Changing a nanobody step by step against an FeS cluster biogenesis domain-containing protein

The target is FeS cluster biogenesis domain-containing protein.

Target sequence: MAVELTEAAAKQVRELKRAQNLPENVFLRMGVKGGGCSGLSYSLEFDSEIGTHDKEFEIDGIRVVVDKKSYLYLNGTTLDYVQQGLTGGFTFLNPSAKSSCGCGTSFSA

Starting nanobody: EVQLVESGGGVVQPGGSLRLSCVASRIIIRYNIMAWYRQTPGNQRDWLATITSGGSTNYADSVKGRFTVSRDNAKNTVYLQMNSLRPEDTALYYCRDDTFGYWGQGTLVTVSS

The two are predicted to dock like this:
């Protein structure tokens, strides 16, 4: 099992890249960082540099990159996108997480 | 964790100027749309300005001509230059990554004599 994207998330990533005319070598990086109210937090960024320990995936035409350490937490997760005014955006669906912060970007494993 | 940290707020007299900074850490914002918002007590956060990865800007009518958003990707930083400040500009000012939805903690600007 790897990382997954919903149709909504994939569509949003493609629109973000197209709307800003981002170079084709720019990819979506998913990560897990220490911090946040529950001790770990998800991160998303656009990046163009691949490191030695990165895992690469192609999902619905989107190049997704995850570093080796982050993949320990992200394997089996799905990135979704929900638009709700200023609070809408990307969210991670992780059935293995024990809890999540009310902000939607932190979790505990 | 990903953080956006605003600074540069303070107390200023009407007609004065302030420059706010927003430094991103643990995320590279070079390819992202960045924005400034503000909030007064009891109200929703109001959008003020947006800057794209390519440097194109857009402003709310209430601040157009007085505020200027800019970015320095080498420093991973976004700025808001605020000129001709008025008492109604008093608010908590937030930086936001509009691409992925990250918010800063806010910096307080008070405009009063």
């Amino acid at each position: 099992m790897a990382v997954e994207l919903t149709e909504a998330a994939a569509k949003q990533v493609r629109e973000l890249k197209r709307a800003q005319n981002l170079p084709e070598n720019v990819f979506l990086r998913m990560g897990v960082k220490g911090g946040g109210c529950s001790g770990l937090s998800y991160s998303l960024e656009f990046d163009s540099e691949i490191g030695t320990h990165d895992k690469e995936f192609e999902i619905d035409g989107i190049r997704v990159v995850v570093d080796k350490k982050s993949y320990l937490y992200l394997n089996g997760t799905t990135l979704d996108y929900v638009q709700q005014g200023l609070t809408g955006g990307f969210t991670f669906l992780n059935p293995s997480a024990k809890s999540s912060c009310g902000c939607g970007t932190s979790f505990s494993a | 964790e990903v953080q956006l940290v605003e600074s540069g707020g303070g107390v200023v007299q009407p007609g004065g100027s302030l420059r706010l900074s927003c430094v991103a850490s643990r995320i590279i914002i070079r390819y992202n749309i960045m924005a400034w918002y503000r909030q007064t007590p009891g109200n929703q956060r109001d959008w003020l300005a947006t800057i794209t990865s390519g440097g194109s800007t857009n402003y709310a009518d209430s601040v157009k001509g007085r505020f200027t958003v800019s970015r320095d990707n080498a420093k991973n930083t976004v700025y808001l230059q605020m000129n001709s400040l008025r008492p109604e500009d008093t608010a908590l000012y937030y930086c936001r990554d509009d691409t992925f939805g990250y918010w800063g903690q806010g910096t307080l600007v008070t405009v009063s004599s």

No binding was measured here; both the structures and the effects described are output from a structure prediction model.

Step 1 tries T52L + F100L on the starting nanobody, which serves as the first reference; residues are counted straight along each chain. T52L + F100L appears to greatly impair predicted binding to the target. In the reference, Thr52 of CDR2 only grazes the target's Gln20, while Phe100 of CDR3 lies against Leu28, Leu44, Glu45, Phe46 and Phe90. With both changes the model no longer places the binder reliably, so the new contacts cannot be read. Leucine may suit polar Gln20 less well than threonine, but the two changes are not separated. The starting design remains the reference.

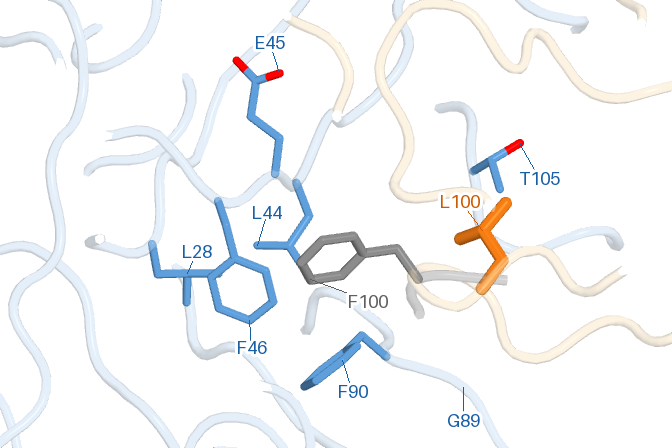
Close-up of F100L, with the old side chain in gray, the new one in orange and target residues including Leu28, Leu44, Phe46 and Phe90 in blue. Only one of the repeated predictions is pictured each time, with dashes for its possible hydrogen bonds; some don't hold up in repeat predictions, and the text doesn't count them.

Step 2 turns to CDR1 with R26D + I28S. According to the prediction, R26D + I28S makes the binder better at holding the target. Arg26 sits lightly beside the target's Lys33 and Gly34; Asp26 still touches Lys33. Residue 28 bonds to Glu45 through its backbone, and that hydrogen bond survives the change to serine. A likely reason is charge: the change at 26 removes a positive group from beside positive Lys33. I28S may contribute too. Both changes are carried forward.

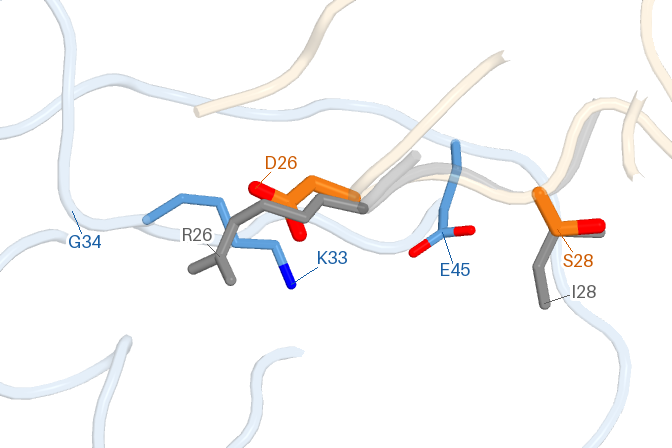
Close-up of R26D and I28S beside target residues Lys33, Gly34 and Glu45.

Step 3 changes two neighbors in CDR3, T99S + F100L. The variant's affinity for the target is estimated to be higher than that of the reference. Thr99 touches Leu16 and Phe46, and Ser99 keeps only Leu16. Leu100 holds on to Leu44, Glu45, Phe46 and Phe90 but gives up Leu28. Nearby, the Arg96 side chain gains a hydrogen bond to the backbone of Gly88, which may offset those losses. Neither change can be credited alone. Both enter the reference.

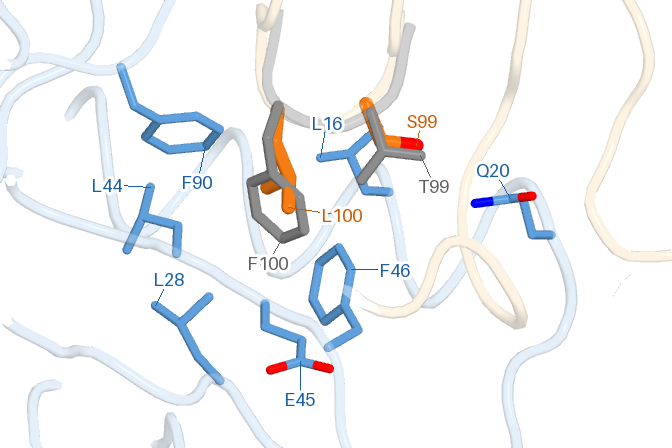
Close-up of T99S and F100L, with target residues including Leu16, Leu44, Phe46 and Phe90.

Step 4 returns to CDR1 with N32G + I33T. This is probably a much worse binder, by the model's estimate. Asn32 lightly touches Gln20 and Phe46, and Gly32 reaches only Gln20. Ile33 rests on Gln20, whereas Thr33 hydrogen-bonds to it, as Ser99 now does. Against those gains, Tyr31 loses its backbone hydrogen bond to Gln20 and Ser53 loses both of its own. The predicted drop probably reflects this disturbed network around Gln20, though which change causes it is unclear. The reference stands.

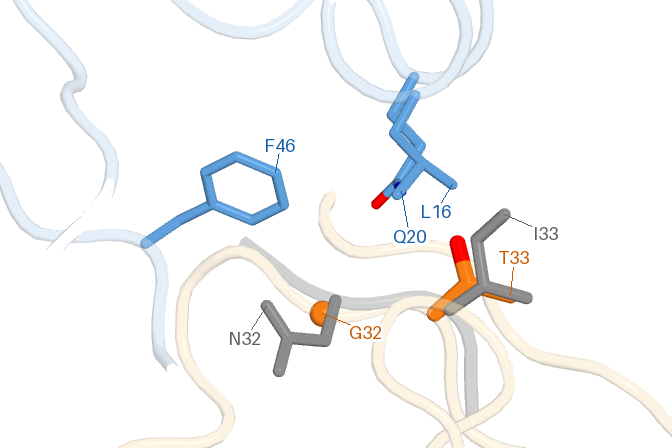
Close-up of N32G and I33T near target residues Leu16, Gln20 and Phe46.

Step 5 pairs I33P in CDR1 with R96K in CDR3. In our computational screen, I33P + R96K was predicted to weaken binding severely. Pro33 still rests on Gln20, although Tyr31 loses its backbone hydrogen bond to that residue. Arg96 lies against Thr87 and bonds to the backbone of Gly88; Lys96 keeps no lasting contact with the target. Lysine retains the positive charge but is a different shape, so charge alone probably does not do arginine's job here. The reference is unchanged.

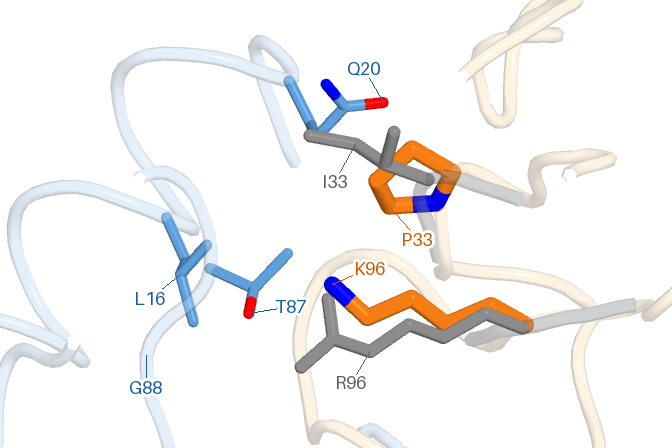
Close-up of I33P and R96K, with target residues Leu16, Gln20, Thr87 and Gly88.

Step 6 combines N32D + I33P + L100F. The triple change appears to improve predicted binding to the target. Asp32 makes the same light contacts with Gln20 and Phe46 as Asn32, and Pro33 stays against Gln20. Phe100 regains Leu28 while keeping Leu44, Glu45, Phe46 and Phe90. The backbone bond from Tyr31 to Gln20 and the Arg96 bond to Gly88 are both lost. The broader hydrophobic contact of Phe100 may outweigh them, but three changes arrive together. All three are carried forward, returning position 100 to its original residue.

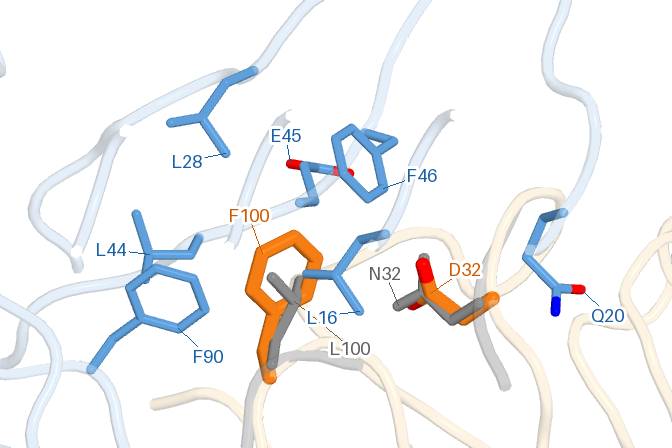
Close-up of N32D, I33P and L100F, with target residues including Gln20, Leu28, Leu44, Phe46 and Phe90.

Step 7 tests I27V + S99R. According to the prediction, I27V + S99R makes the binder much worse at holding the target. In the reference, Ile27 of CDR1 rests on Glu45 and Ser99 of CDR3 on Leu16. The model cannot settle the changed binder on the target, so neither new contact can be described. Arginine is large and charged where a small serine met a leucine, which may be the problem. The reference stays.

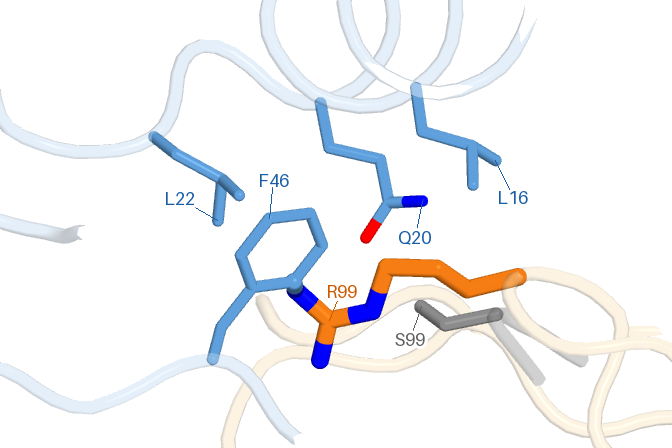
Close-up of S99R near target residues Leu16, Gln20, Leu22 and Phe46.

Step 8 makes three conservative changes, I27V + S53T + D98E. The variant's predicted affinity is close to that of the reference. Val27 still rests on Glu45. Thr53 keeps both hydrogen bonds that Ser53 makes to Gln20 and adds contact with its side chain, and Glu98, like Asp98, only brushes Leu16. Each new residue resembles the old one in character, which probably explains the small effect. It also makes I27V an unlikely sole cause of the predicted loss in step 7. The reference is kept.

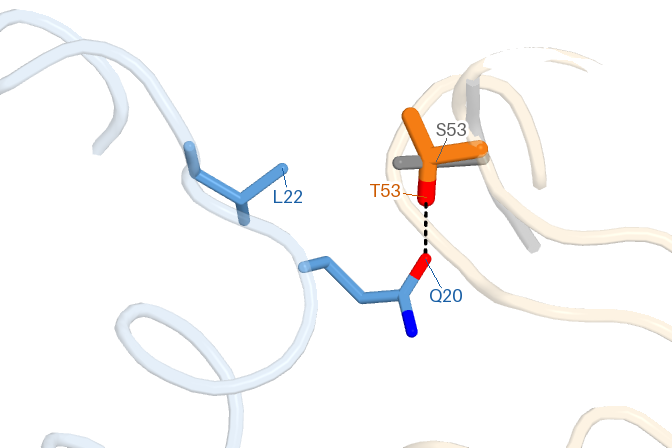
Close-up of S53T beside target residues Gln20 and Leu22.

Step 9 tries S99A + F100L in CDR3. This is probably a worse binder, according to the model. Ala99 still touches Leu16, but Leu100 loses Leu28 and Phe90, keeping Leu44, Glu45 and Phe46. Arg96 regains its hydrogen bond to the backbone of Gly88, evidently without making up the difference. The smaller hydrophobic surface of leucine may contribute, although the loss of serine's hydroxyl cannot be ruled out. Neither change is adopted.

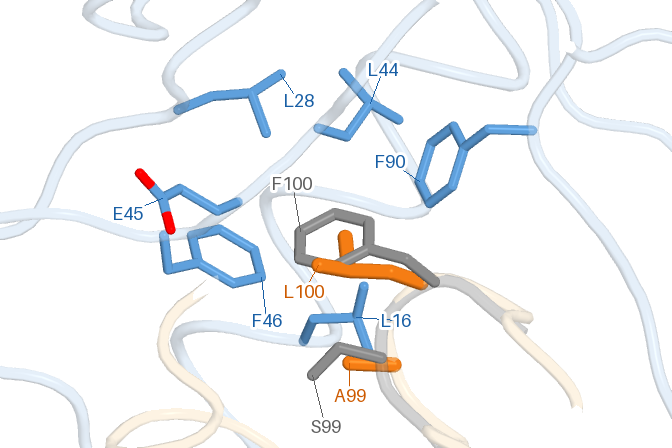
Close-up of S99A and F100L, with target residues including Leu16, Leu28, Leu44 and Phe90.

Step 10 makes three larger changes, D32R + R96V + F100W. In our computational screen, this combination was predicted to weaken binding severely. Arg32 gains a hydrogen bond to the backbone of Leu44 and contact with Glu45. Trp100 keeps every contact of Phe100 and adds Leu16. Val96, however, loses Thr87, Glu1 loses its bond to the backbone of Gly36, and Ile27 leaves Glu45. New contacts at two positions thus come with losses elsewhere, and the changes cannot be ranked. The reference remains.

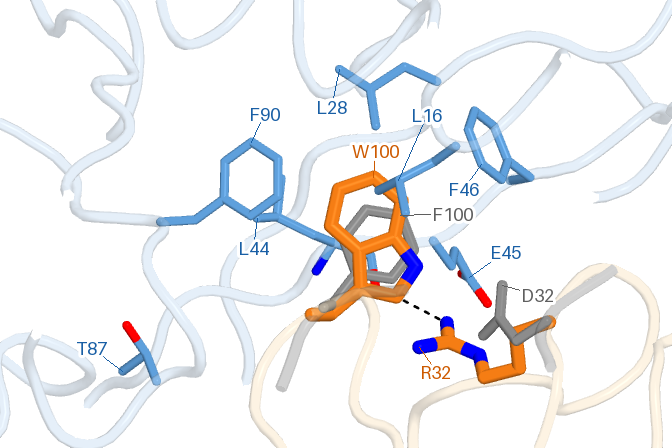
Close-up of D32R and F100W, with target residues including Leu16, Leu44, Glu45, Phe46 and Phe90.

Step 11 tests Y31F + T52R. The pair appears to have no effect on predicted binding to the target. Tyr31 nestles among Leu22, Val26, Phe46, Asp47 and Ser48 and hydrogen-bonds to Ser48. Phe31 keeps all five neighbors but loses that bond. Arg52 rests on Gln20 and bonds to the backbone of Ala19, where Thr52 did little. The aromatic ring probably matters more than the hydroxyl at 31, unless Arg52 is compensating. The reference does not change.

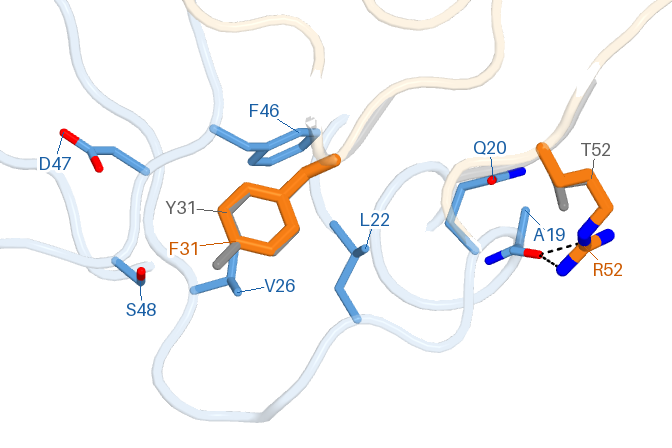
Close-up of Y31F and T52R, with target residues including Ala19, Gln20, Phe46 and Ser48.

Step 12 changes CDR3 with R96Y + S99L. According to the prediction, R96Y + S99L makes the binder much worse at holding the target. Tyr96 touches Thr87 only lightly. Leu99 keeps Leu16 and adds Phe46, yet Ser53 loses a hydrogen bond to Gln20. The bulk of leucine may disturb this region, but the contacts do not show which change is responsible. The reference stands.

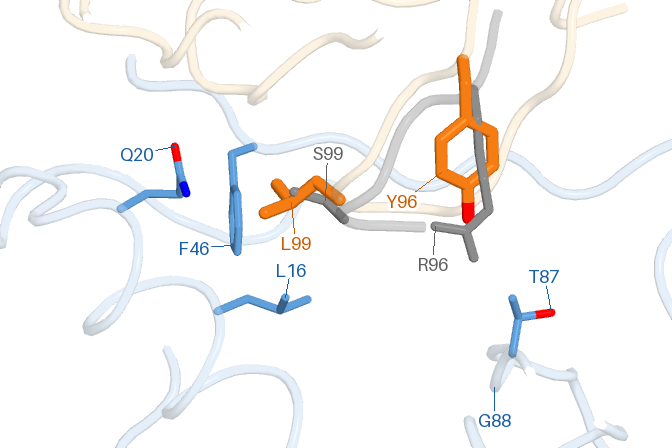
Close-up of R96Y and S99L, with target residues Leu16, Gln20, Phe46, Thr87 and Gly88.

Step 13 tests S28D + S99Y. The variant's affinity for the target is estimated to be far lower than that of the reference. Ser28 bonds to Glu45 through its backbone and Ser99 touches Leu16, but the model finds no dependable placement for the changed binder. Asp28 would bring a negative charge near negative Glu45, which may hurt; the much larger Tyr99 may also contribute. The reference is retained.

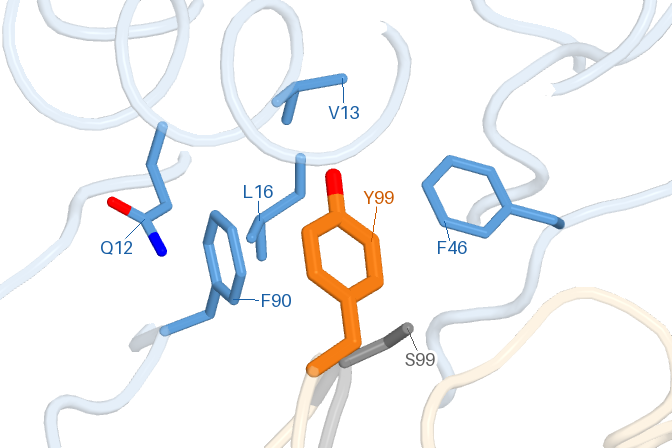
Close-up of S99Y, with target residues including Gln12, Val13, Leu16 and Phe46.

Step 14 tries Y31A + S99F. This is probably a much worse binder, again by prediction. The binder settles in a different pose: Ala31 touches only Lys33, while Phe99 takes over the contacts with Leu28, Leu44, Glu45, Phe46 and Phe90 and also meets Leu16. Alanine lacks the ring that filled the site around Phe46, which may help explain the shift, though Phe99 could also drive it. Neither change is kept.

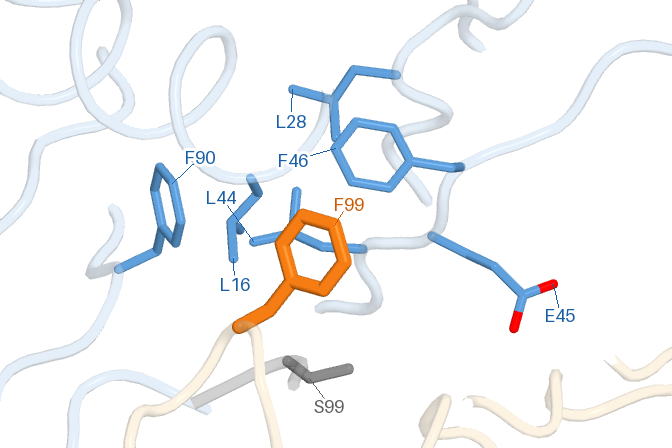
Close-up of S99F, with the old binder laid onto the new pose and target residues including Leu16, Leu28, Phe46 and Phe90.

Step 15 tests D32N + R96N. In our computational screen, D32N + R96N was predicted to weaken binding severely. Asn32 makes the same light contacts with Gln20 and Phe46 as Asp32. Asn96 loses the contact with Thr87, probably because its side chain is shorter than arginine's. That small loss hardly explains so large an effect. The reference is unchanged.

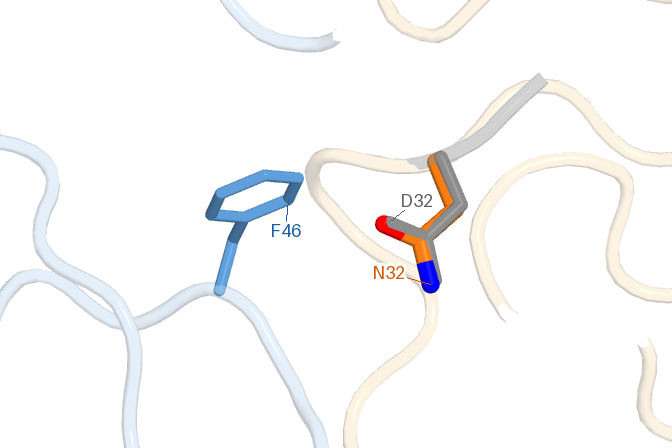
Close-up of D32N beside target residue Phe46.

Step 16 tests S28W + D32L + Y102F. The combination appears to greatly impair predicted binding to the target. Trp28 keeps the backbone bond to Glu45, and Leu32 keeps light contact with Gln20 and Phe46, but Ile27 leaves Glu45. Tyr102, near the end of CDR3, bonds through its side chain to the backbone of Leu44. Phe102 has no hydroxyl and loses that bond, a plausible part of the damage. The reference stays.

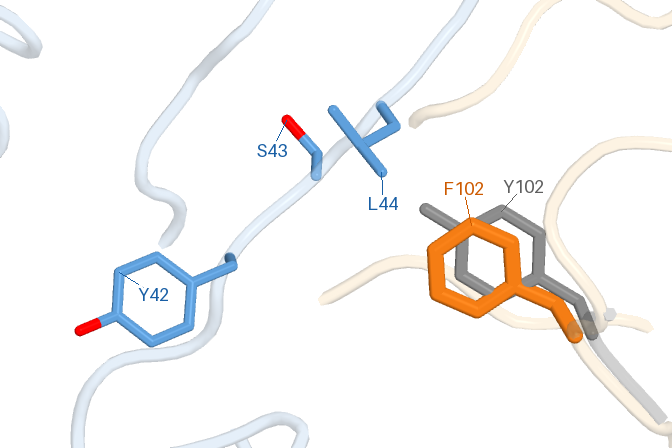
Close-up of Y102F near target residues Tyr42, Ser43 and Leu44.

Step 17 tests D26Y + R96Y. According to the prediction, D26Y + R96Y makes the binder no better or worse at holding the target. Tyr26 lies against Lys33, which Asp26 only skims, while Tyr96 loses Thr87. The gain at 26 may balance the loss at 96. Arginine at 96 is therefore not indispensable in every setting. The reference is kept.

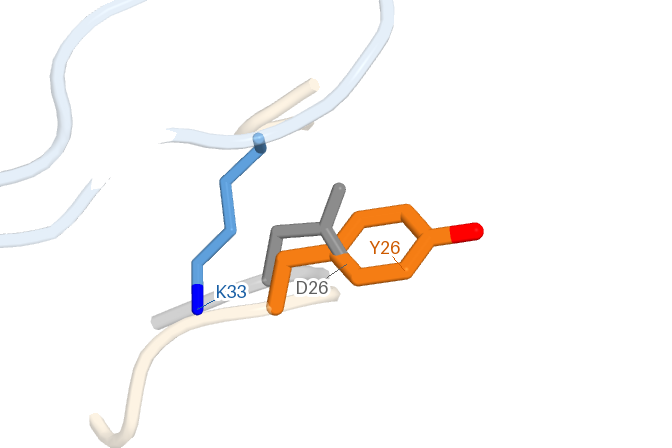
Close-up of D26Y beside target residue Lys33.

Step 18 tests Y31F + P33M. The variant's predicted affinity is close to that of the reference. Phe31 again keeps its five neighbors without the bond to Ser48. The backbones at 31 and 33 both gain hydrogen bonds to Gln20, as does Ser99, while Ser53 loses one. These exchanges probably cancel out. The reference remains as it was after step 6.

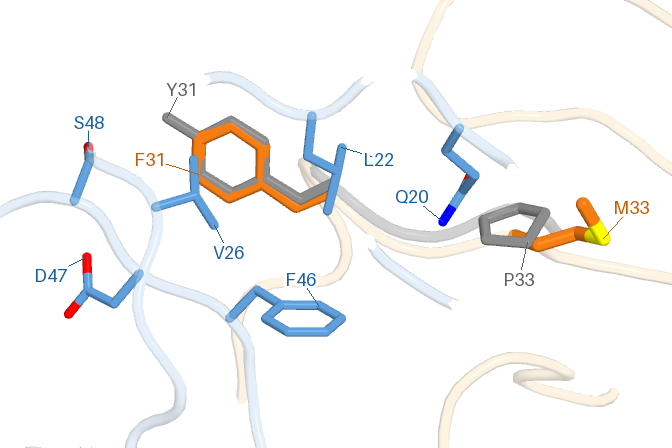
Close-up of Y31F and P33M, with target residues including Gln20, Leu22, Phe46 and Ser48.

The best design overall is therefore the step 6 variant, which differs from the start by R26D + I28S + N32D + I33P + T99S. It is predicted to bind far better than the starting nanobody.

Best design: EVQLVESGGGVVQPGGSLRLSCVASDISIRYDPMAWYRQTPGNQRDWLATITSGGSTNYADSVKGRFTVSRDNAKNTVYLQMNSLRPEDTALYYCRDDSFGYWGQGTLVTVSS

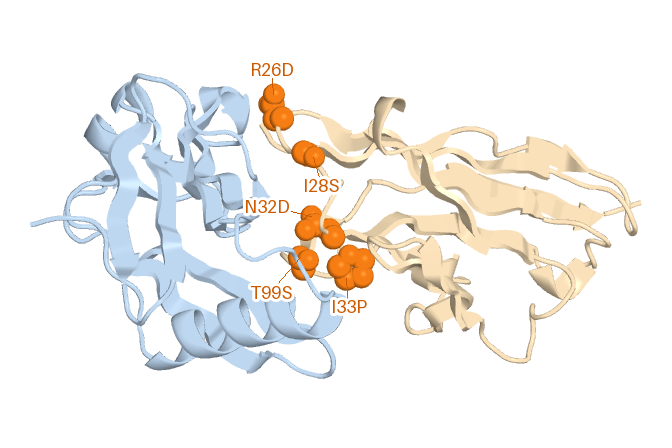
The whole final complex, with the target in pale blue, the binder in pale orange and the side chains that differ from the start shown as orange spheres.

For this target, the predictions favor a hydrophobic center flanked by polar contacts. Position 100 calls for a large hydrophobic side chain facing Leu28, Leu44, Phe46 and Phe90. Phenylalanine is in the best design, though leucine also appeared in one improved variant. Position 31 favors an aromatic ring among Leu22, Val26 and Phe46, with its hydroxyl apparently optional. Position 99, against Leu16, favors serine: every larger replacement tried on the later reference came with a large predicted loss, though always beside another change.

Around this center, Ser53 or Thr53 suits Gln20, and Ile27 or Val27 suits Glu45. Tyr102 probably earns its place through its bond to the backbone of Leu44. Near Lys33, position 26 seems better without a positive charge; aspartate and tyrosine both look acceptable. Serine at 28 is a safer choice than aspartate or tryptophan, and aspartate at 32 is favored for reasons the contacts do not reveal. Position 33 tolerates proline or methionine against Gln20. Arginine is the cautious choice at 96, since most replacements accompanied large predicted losses, but tyrosine was tolerated once. Above all, the predictions advise against bulk at 99 and against judging a change by its added contacts alone.